Antibody Fv variants against a PEGA domain-containing protein

Target, a PEGA domain-containing protein from a Candidatus Rokubacteria bacterium: MSYVIVRFVEPREVYIDDQAQGSNLAASGKPRALFVGAGVHTFRLGGAADVDPPTQKLDVPERPILDPFSVAFHKC

Starting antibody Fv: VH: EVQLQQSGGELAKPGASVKMSCKSSGYTSTHDKMHWAKQAAGAGLEWIGYIQPGTGGTAYNAAFKGKATLAADKSSSTAYMAAAALTSEDSAVYYCARDKHNALDYWGQGTTLTVSS VL: DVLMTQAPLTLPVSLGDQASISCRSSQADPYNLLNLFLEWYLQKPGQSPALLIYKASNRFSGVPDRFSGSGSGTDFTLKISRVEAEDLGVYYCFQSLQFPFTFGGGTKLEIK

Structure prediction before any mutation:
């Protein structure tokens, strides 16, 4: 099992393997740790089509909540 | 103990291609991203992109799309950066750096590329 | 692209002085996220860059406590309380909040 954070300049719905995970940010405004199985996952963001790359396929290692694996996107 | 050993310096003619390597030791993870950065003489650092060796997944700085190609051979723990259509502006030291904990905690020694006229 | 502007470009000091280096982002940070993805690197003469500070204020393993980082929003500072000869080199800030990741232009710390 693993924890992941998604880096983006603003809040966006995160999709992992096409399943909605909620926002990349918690209500506090801080990055939200998403809980997923270790292994290969495809990440994308919801909302406007202004995200580059549009998807990322990454092999997620086992990571505890205090040392999450990270995925970053660019706002076009 | 963690080491990133980069390939030796390259001298190339304009228009040529080169491929440099970054061999990792002291850890076995294929999940950690390997980043690449450029430092031209007398200049600062410029991020090129990364590769995740386990998947071959890449991300690029748009300024280097079409110039740089990142690859990895997980069986040899080696990441590669190829650069094509070389010009004198590509002359620089190129670094690889490991991203394990969301920071570039270990860097290779650098590979110097010199593109002559 | 996010431009990270460092000041000063060259910082001459005497050994034992305090040094202060600034780094500013060109992009507004209304969600105050940049501090979580802001790092400082030192490149000593003839060496590769080495990680000093991550998450704006956390010292990396083995980094002396005379180094401290601070800041939030778009403005960040690296301070060295008492400069030693081993601290000389070029300091870079780095943002990894969004692609492309970008380095600051560098600040050369040198003996005056």
């Amino acid at each position: 099992m693993s924890y992941v954070i998604v880096r983006f300049v603003e809040p966006r719905e995160v999709y992992i393997d096409d399943q909605a995970q909620g926002s990349n940010l918690a209500a506090s405004g801080k990055p939200r740790a998403l809980f997923v199985g270790a292994g290969v996952h495809t990440f994308r963001l919801g909302g406007a089509a202004d995200v580059d790359p549009p998807t990322q396929k990454l092999d997620v290692p086992e990571r505890p909540i205090l040392d999450p694996f990270s995925v970053a996107f660019h706002k076009c | 103990e963690v080491q990133l050993q980069q390939s030796g310096g390259e001298l190339a003619k304009p228009g040529a291609s080169v491929k440099m390597s970054c061999k990792s030791s002291g850890y076995t993870s294929t999940h950690d991203k390997m980043h690449w950065a450029k430092q031209a003489a007398g200049a600062g650092l410029e991020w090129i992109g990364y590769i995740q060796p386990g998947t071959g997944g890449t991300a690029y700085n748009a300024a280097f799309k079409g110039k740089a190609t990142l690859a990895a051979d997980k069986s040899s723990s080696t990441a590669y950066m190829a650069a094509a259509a070389l010009t004198s502006e590509d002359s620089a030291v190129y670094y690889c750096a490991r991203d394990k904990h969301n920071a570039l905690d270990y860097w290779g020694q650098g590979t110097t590329l010199t593109v002559s006229s | 692209d996010v431009l990270m502007t460092q000041a000063p470009l060259t910082l001459p000091v005497s050994l034992g002085d305090q040094a202060s280096i600034s780094c500013r982002s060109s992009q507004a940070d209304p969600y105050n996220l940049l501090n979580l993805f802001l790092e400082w690197y030192l490149q000593k003469p003839g060496q590769s860059p080495a990680l000093l500070i991550y998450k704006a204020s956390n010292r990396f393993s083995g980094v002396p406590d005379r180094f401290s980082g601070s800041g939030s929003g778009t403005d960040f500072t690296l301070k060295i309380s008492r400069v030693e000869a081993e601290d000389l080199g070029v300091y870079y800030c780095f943002q990894s909040l969004q692609f492309p990741f970008t380095f600051g232009g560098g600040t050369k710390l040198e003996i005056k």

Residues are numbered sequentially along each chain. All structures and binding effects here, however plausible, were computed and not measured.

In the starting model, the heavy chain lay along target residues Gln56 to Arg63 and Asp67 to Ser70. The light chain covered a largely hydrophobic patch around target Val9, Leu25 and Pro31, and its CDR-L3 loop reached Arg7, Ala72 and His74. Each variant was compared with the parent sequence, the best design up to that point.

Light-chain S96G was expected to leave binding about as it was. Ser96 had hydrogen-bonded to target Arg7 through both backbone and side chain. Glycine kept the backbone bond, suggesting that the hydroxyl added little. The parent sequence was retained.

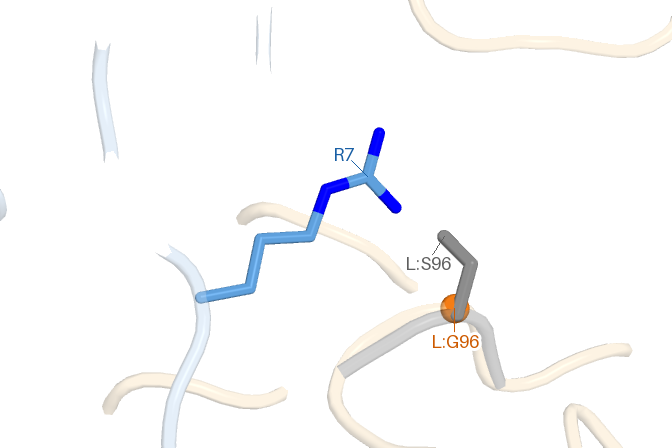
Light-chain S96G beside target Arg7, with the old side chain gray, the new one orange and target residues blue. Only one of the repeated predictions is pictured each time, with dashes for its possible hydrogen bonds; only those that persist from model to model count as bonds in the text.

Heavy-chain Q52A, modelled against the target, gave a loss in affinity and was dropped. Gln52, in CDR-H2, had rested against target Leu58 and Asp59 and hydrogen-bonded to the Asp59 backbone. Alanine is too short for that and has no polar group, but the variant could not be placed reliably, so this explanation remained an inference.

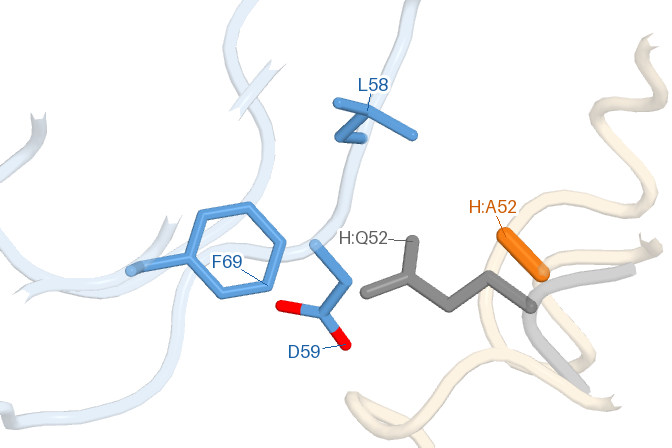
Heavy-chain Q52A with target Leu58, Asp59 and Phe69.

The form with light-chain L33M and P100S was predicted to grip the target about as tightly as the parent sequence. Leu33, in CDR-L1, had touched target Val9, Leu25 and Pro31, whereas methionine reached only Leu25. Proline and serine at position 100 both just grazed target His74. Neither replacement was kept.

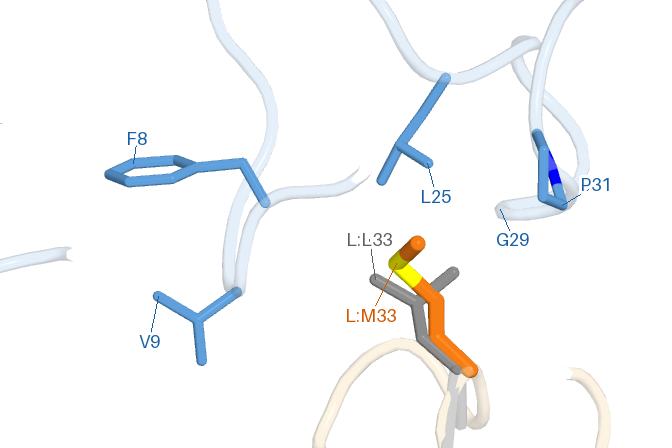
Light-chain L33M with target Val9, Leu25 and Pro31.

Heavy-chain G57Q was flagged as probably far tighter in the prediction. Glycine had hardly reached target Lys57, but glutamine lay against Gln56 and Leu58 and hydrogen-bonded to the Lys57 backbone. Nearby heavy-chain Thr55 also gained a bond to that backbone. An exposed strand offers backbone groups that a long amide side chain can pair with, which likely explained the gain. This variant became the parent sequence.

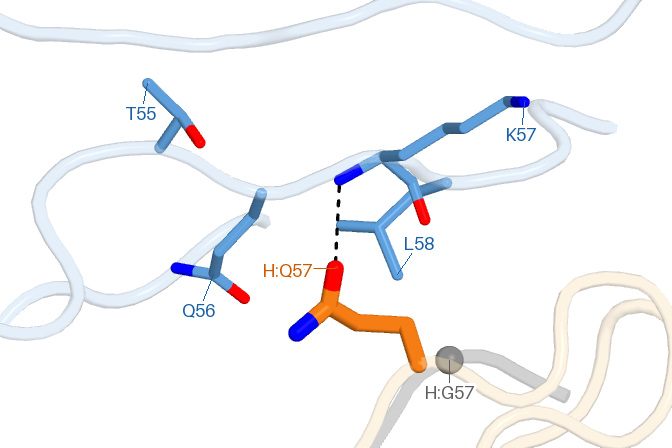
Heavy-chain G57Q with target Gln56, Lys57 and Leu58.

Heavy-chain D32M and Y50S with light-chain F99I seemed, in the model, to diminish affinity greatly. Asp32 had by now only brushed target Arg63, and Tyr50 had hydrogen-bonded to Gln56; neither new residue held a contact. Ile99 stayed on target His74 but lost the ring's packing against Pro53 and Ala72. Heavy-chain hydrogen bonds to Asp59, Arg63 and Ser70 also disappeared. No single replacement could be blamed, and all were discarded.

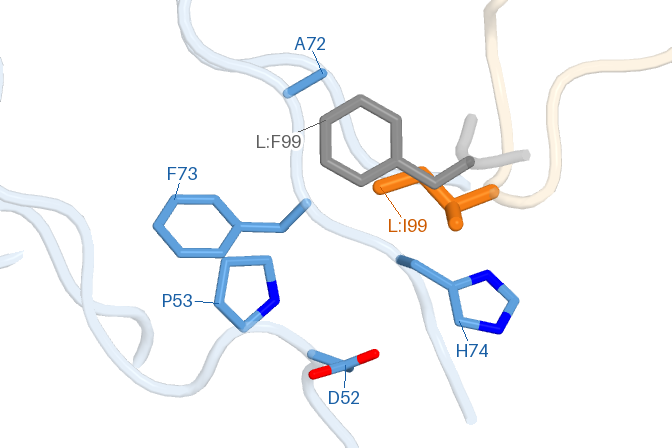
Light-chain F99I with target Pro53, Ala72 and His74.

Light-chain P100G was expected to make little difference to binding. Neither residue had a lasting contact with the target, although neighbouring light-chain Gln98 gained contacts with target His74 and Lys75. The parent sequence stood.

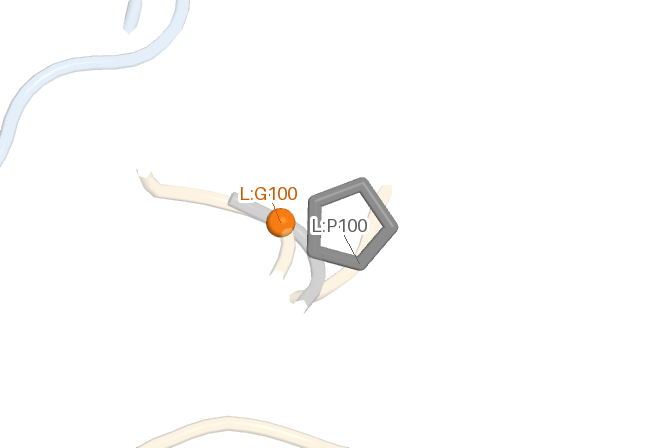
Light-chain P100G, with no target residue near enough to draw.

The variant combining heavy-chain K33Y and D99E with light-chain F99Y showed a computed gain in affinity. Heavy-chain Tyr33 kept lysine's hydrogen bond to the target Ser70 backbone and added ring packing against Leu58 and Phe69. Heavy-chain Glu99, one carbon longer than the aspartate, reached a salt bridge with target Arg7. Light-chain Tyr99 left Pro53 but added a hydrogen bond to the Ala72 backbone. Any of these could have helped, and all three were carried forward.

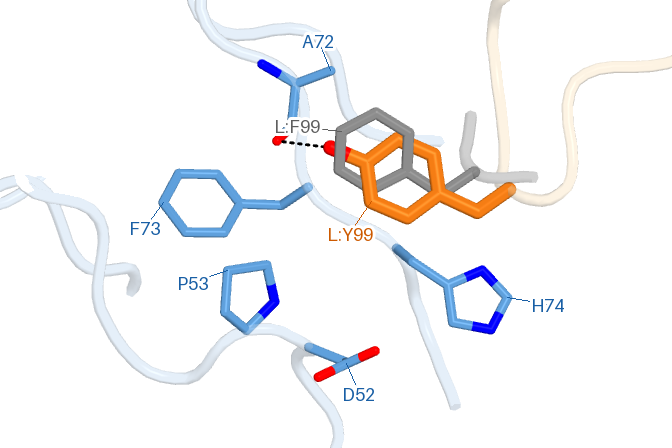
Light-chain F99Y with target Pro53, Ala72 and His74.

The light-chain L33M form of this new parent sequence was predicted to grip less tightly. Methionine again held only target Leu25, giving up Val9 and Pro31, and light-chain Leu97 also lost Val9. Thinner coverage of the hydrophobic patch may have been the cost in this setting. Leucine stayed.

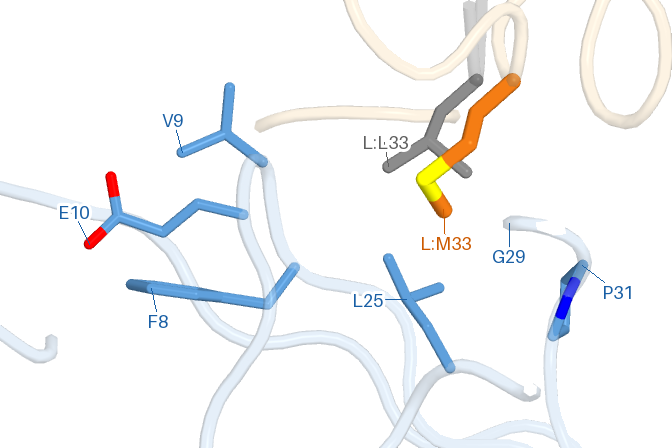
Light-chain L33M with target Val9, Leu25 and Pro31.

Light-chain P100G, on the current parent sequence, was flagged by the prediction as probably tighter. Glycine itself only skimmed target His74, where proline had made no stable contact. Light-chain Tyr99 gained target Lys75, heavy-chain Ala59 met Pro53, and heavy-chain Lys65 regained a salt bridge with Asp52, while some other light-chain contacts faded. Since the same replacement had been neutral beside Phe99, a more flexible loop perhaps mattered only after the intervening changes. It was adopted.

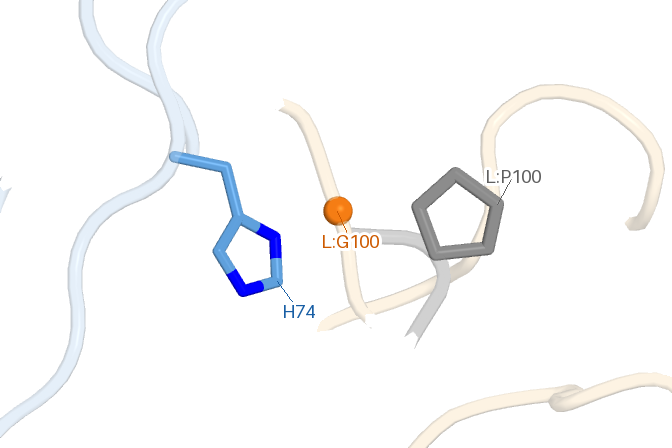
Light-chain P100G with target His74.

Heavy-chain Q57G with light-chain Y99F seemed to diminish modelled affinity sharply. Glycine gave up all of glutamine's contacts along target Gln56 to Leu58, and heavy-chain Gln52 and Thr55 lost part of their hold on that strand. Phe99 was well engaged, spanning target Pro53 and Ala72 to His74. Given the earlier effect of G57Q alone, losing the glutamine was the likelier cause. Both reversions were rejected.

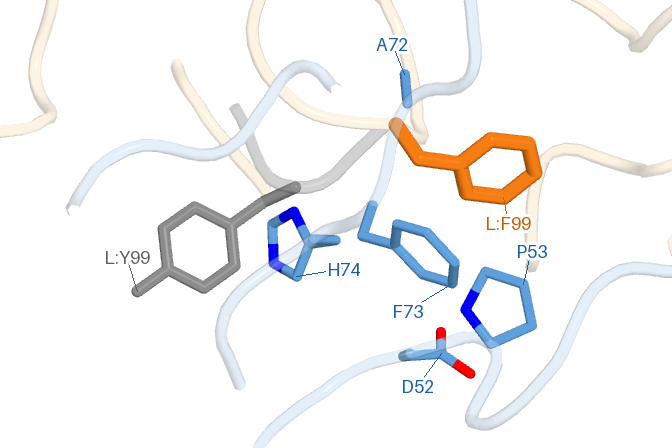
Light-chain Y99F with target Pro53, Ala72, Phe73 and His74, the old binder laid onto the new pose.

Heavy-chain Y50N with light-chain L33M was expected to improve binding. Asn50 made no steady contact, giving up tyrosine's hydrogen bonds to target Gln56 and the Ala72 backbone. Met33 this time covered target Val9 and Leu25, where leucine had covered Leu25 and Pro31. Light-chain Gln98 gained packing on target Phe8 and hydrogen bonds to the Val9 and Lys75 backbones. The gain may have come from this resettling, but could not be assigned to either replacement. Both entered the parent sequence.

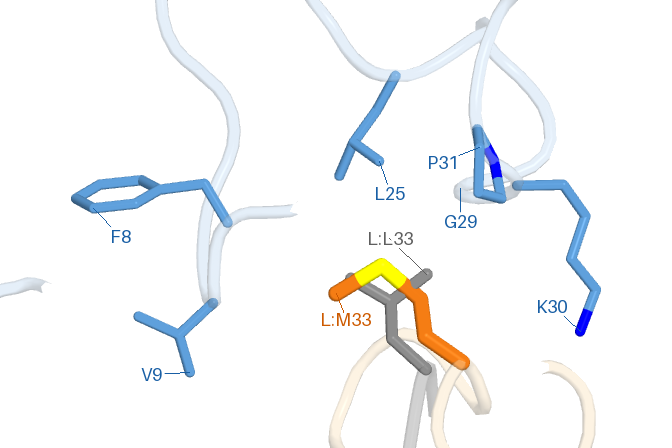
Light-chain L33M with target Val9, Leu25 and Pro31.

Variant heavy-chain Q52Y gave a large predicted loss in affinity. Tyrosine kept glutamine's contacts with target Leu58 and Asp59 and even added Phe69. However, heavy-chain Tyr33 lost Leu58, and heavy-chain His31 lost its hydrogen bond to Asp59. The bulky ring may have crowded its neighbours, so Gln52 was retained.

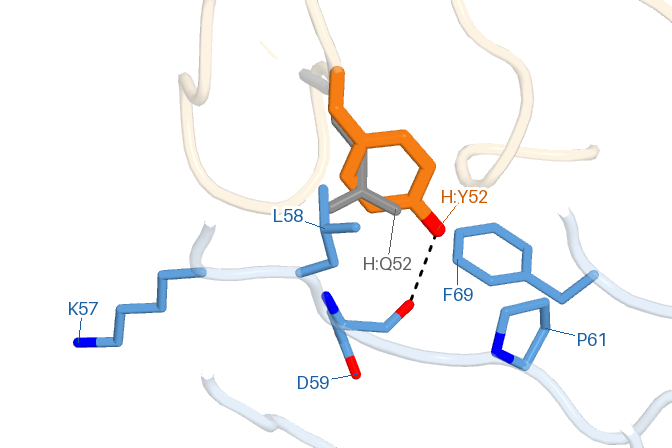
Heavy-chain Q52Y with target Leu58, Asp59 and Phe69.

The form carrying heavy-chain Y33M and light-chain Q98F gripped less tightly in the model. Heavy-chain Met33 reproduced neither tyrosine's packing on target Leu58 and Phe69 nor its bond to Ser70. Phe98 still touched target Val9 but left Phe8 and, lacking an amide, made neither bond to the Val9 and Lys75 backbones. Both positions lost polar contacts, and either could have mattered. The pair was dropped.

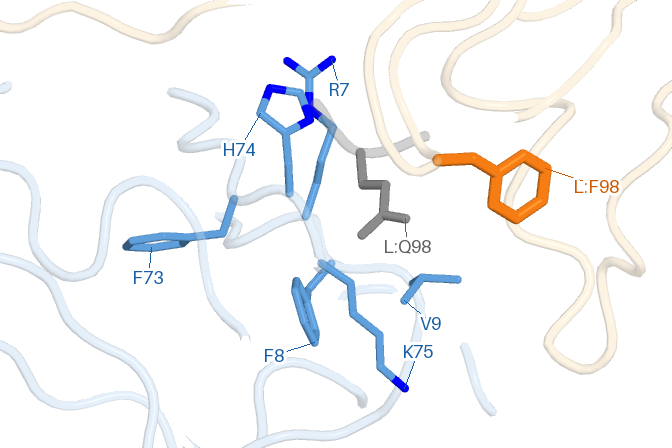
Light-chain Q98F with target Phe8, Val9 and Lys75.

Heavy-chain Y33D with light-chain Y31L and Y99P was flagged as probably far looser in the prediction. The tyrosines had held separate parts of the target: heavy-chain Tyr33 at Leu58 and Phe69, light-chain Tyr31 at Pro11, Leu25 and Gly29, and light-chain Tyr99 at Pro53 and Ala72 to His74. Without them the antibody took a different pose, with Asp33 near target Ala26, Leu31 on Asp67 and Pro99 on Tyr3. The rings apparently helped, as a group, to fix the orientation. Nothing was carried forward.

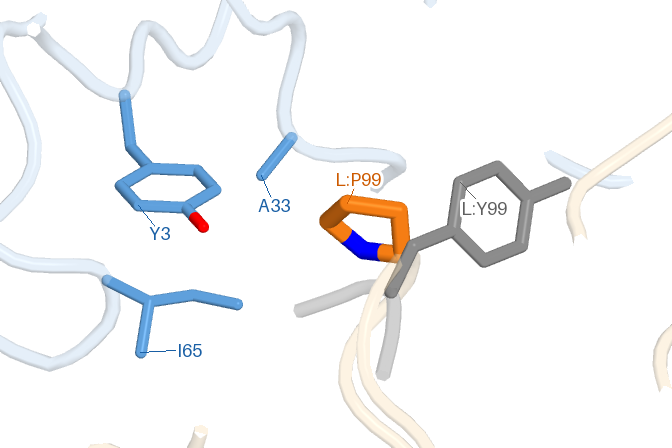
Light-chain Y99P with target Tyr3, Ala33 and Ile65, the old binder laid onto the new pose.

Heavy-chain T55Q seemed to diminish computed affinity greatly. Glutamine still lay against target Lys57, Leu58 and Asp59 and added Val40, but lost threonine's hydrogen bond to the Lys57 backbone. Light-chain Gln98 also slipped from target Phe8 and Val9. A short hydroxyl side chain probably fitted this close approach better than a long amide. Thr55 stayed.

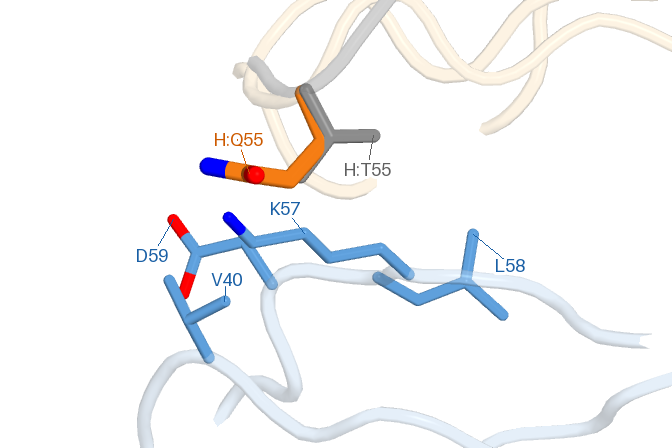
Heavy-chain T55Q with target Val40, Lys57, Leu58 and Asp59.

Light-chain Q27N with Y99I was expected to weaken binding. Gln27 had only brushed target Val9, and asparagine made no stable contact. Ile99 kept packing along target Ala72 to His74 and the backbone pairing with Phe73, but lost Pro53 and the hydrogen bond to His74. Light-chain Gln98 again came away from Phe8 and Val9. Losing the ring was the more plausible cause, though it was not tested alone. Neither replacement was kept.

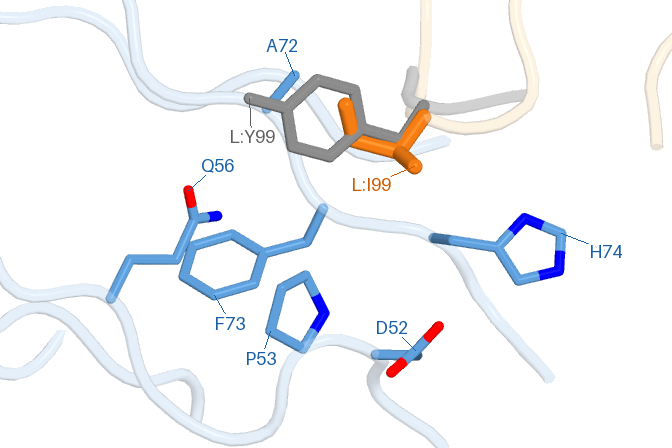
Light-chain Y99I with target Pro53, Ala72, Phe73 and His74.

The best design carried heavy-chain K33Y, Y50N, G57Q and D99E and light-chain L33M, F99Y and P100G. It was predicted to bind far better than the starting antibody, with a confidently modelled interface.

Final sequence: VH: EVQLQQSGGELAKPGASVKMSCKSSGYTSTHDYMHWAKQAAGAGLEWIGNIQPGTGQTAYNAAFKGKATLAADKSSSTAYMAAAALTSEDSAVYYCAREKHNALDYWGQGTTLTVSS VL: DVLMTQAPLTLPVSLGDQASISCRSSQADPYNMLNLFLEWYLQKPGQSPALLIYKASNRFSGVPDRFSGSGSGTDFTLKISRVEAEDLGVYYCFQSLQYGFTFGGGTKLEIK

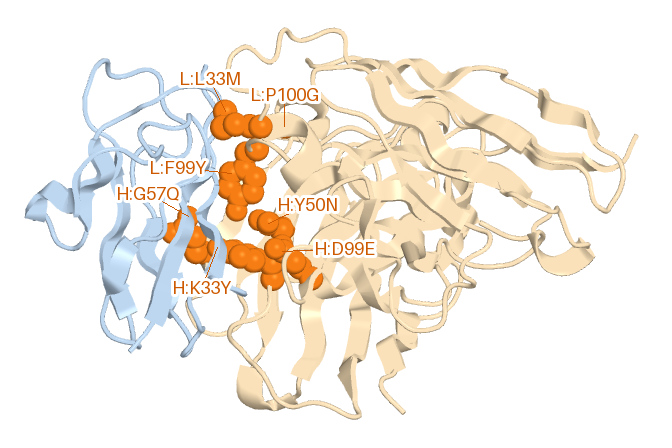
The final complex, with the target pale blue, the binder pale orange and side chains that differ from the start as orange spheres.

Overall, the predictions favored polar side chains of the right length along the target strand from Gln56 to Asp59. Heavy-chain Gln52, Thr55 and Gln57 each hydrogen-bonded to its backbone while packing on Leu58, and each was supported by a single-replacement variant. Evidence from combined replacements favored tyrosine at heavy-chain 33 against target Leu58 and Phe69, an aromatic ring at light-chain 99 between Pro53 and His74, and an amide at light-chain 98 for the Val9 and Lys75 backbones.

The target patch around Val9, Leu25 and Pro31 was covered by hydrophobic and aromatic CDR-L1 residues, with the choice of leucine or methionine at light-chain 33 depending on the surrounding sequence, as did the benefit of glycine at light-chain 100. The heavy-chain Glu99 salt bridge to target Arg7 was not among the final contacts, leaving its value uncertain. The predictions argued against alanine or tyrosine at heavy-chain 52, glutamine at 55, glycine at 57, and removing the interface tyrosines at heavy-chain 33 and light-chain 31 and 99 together.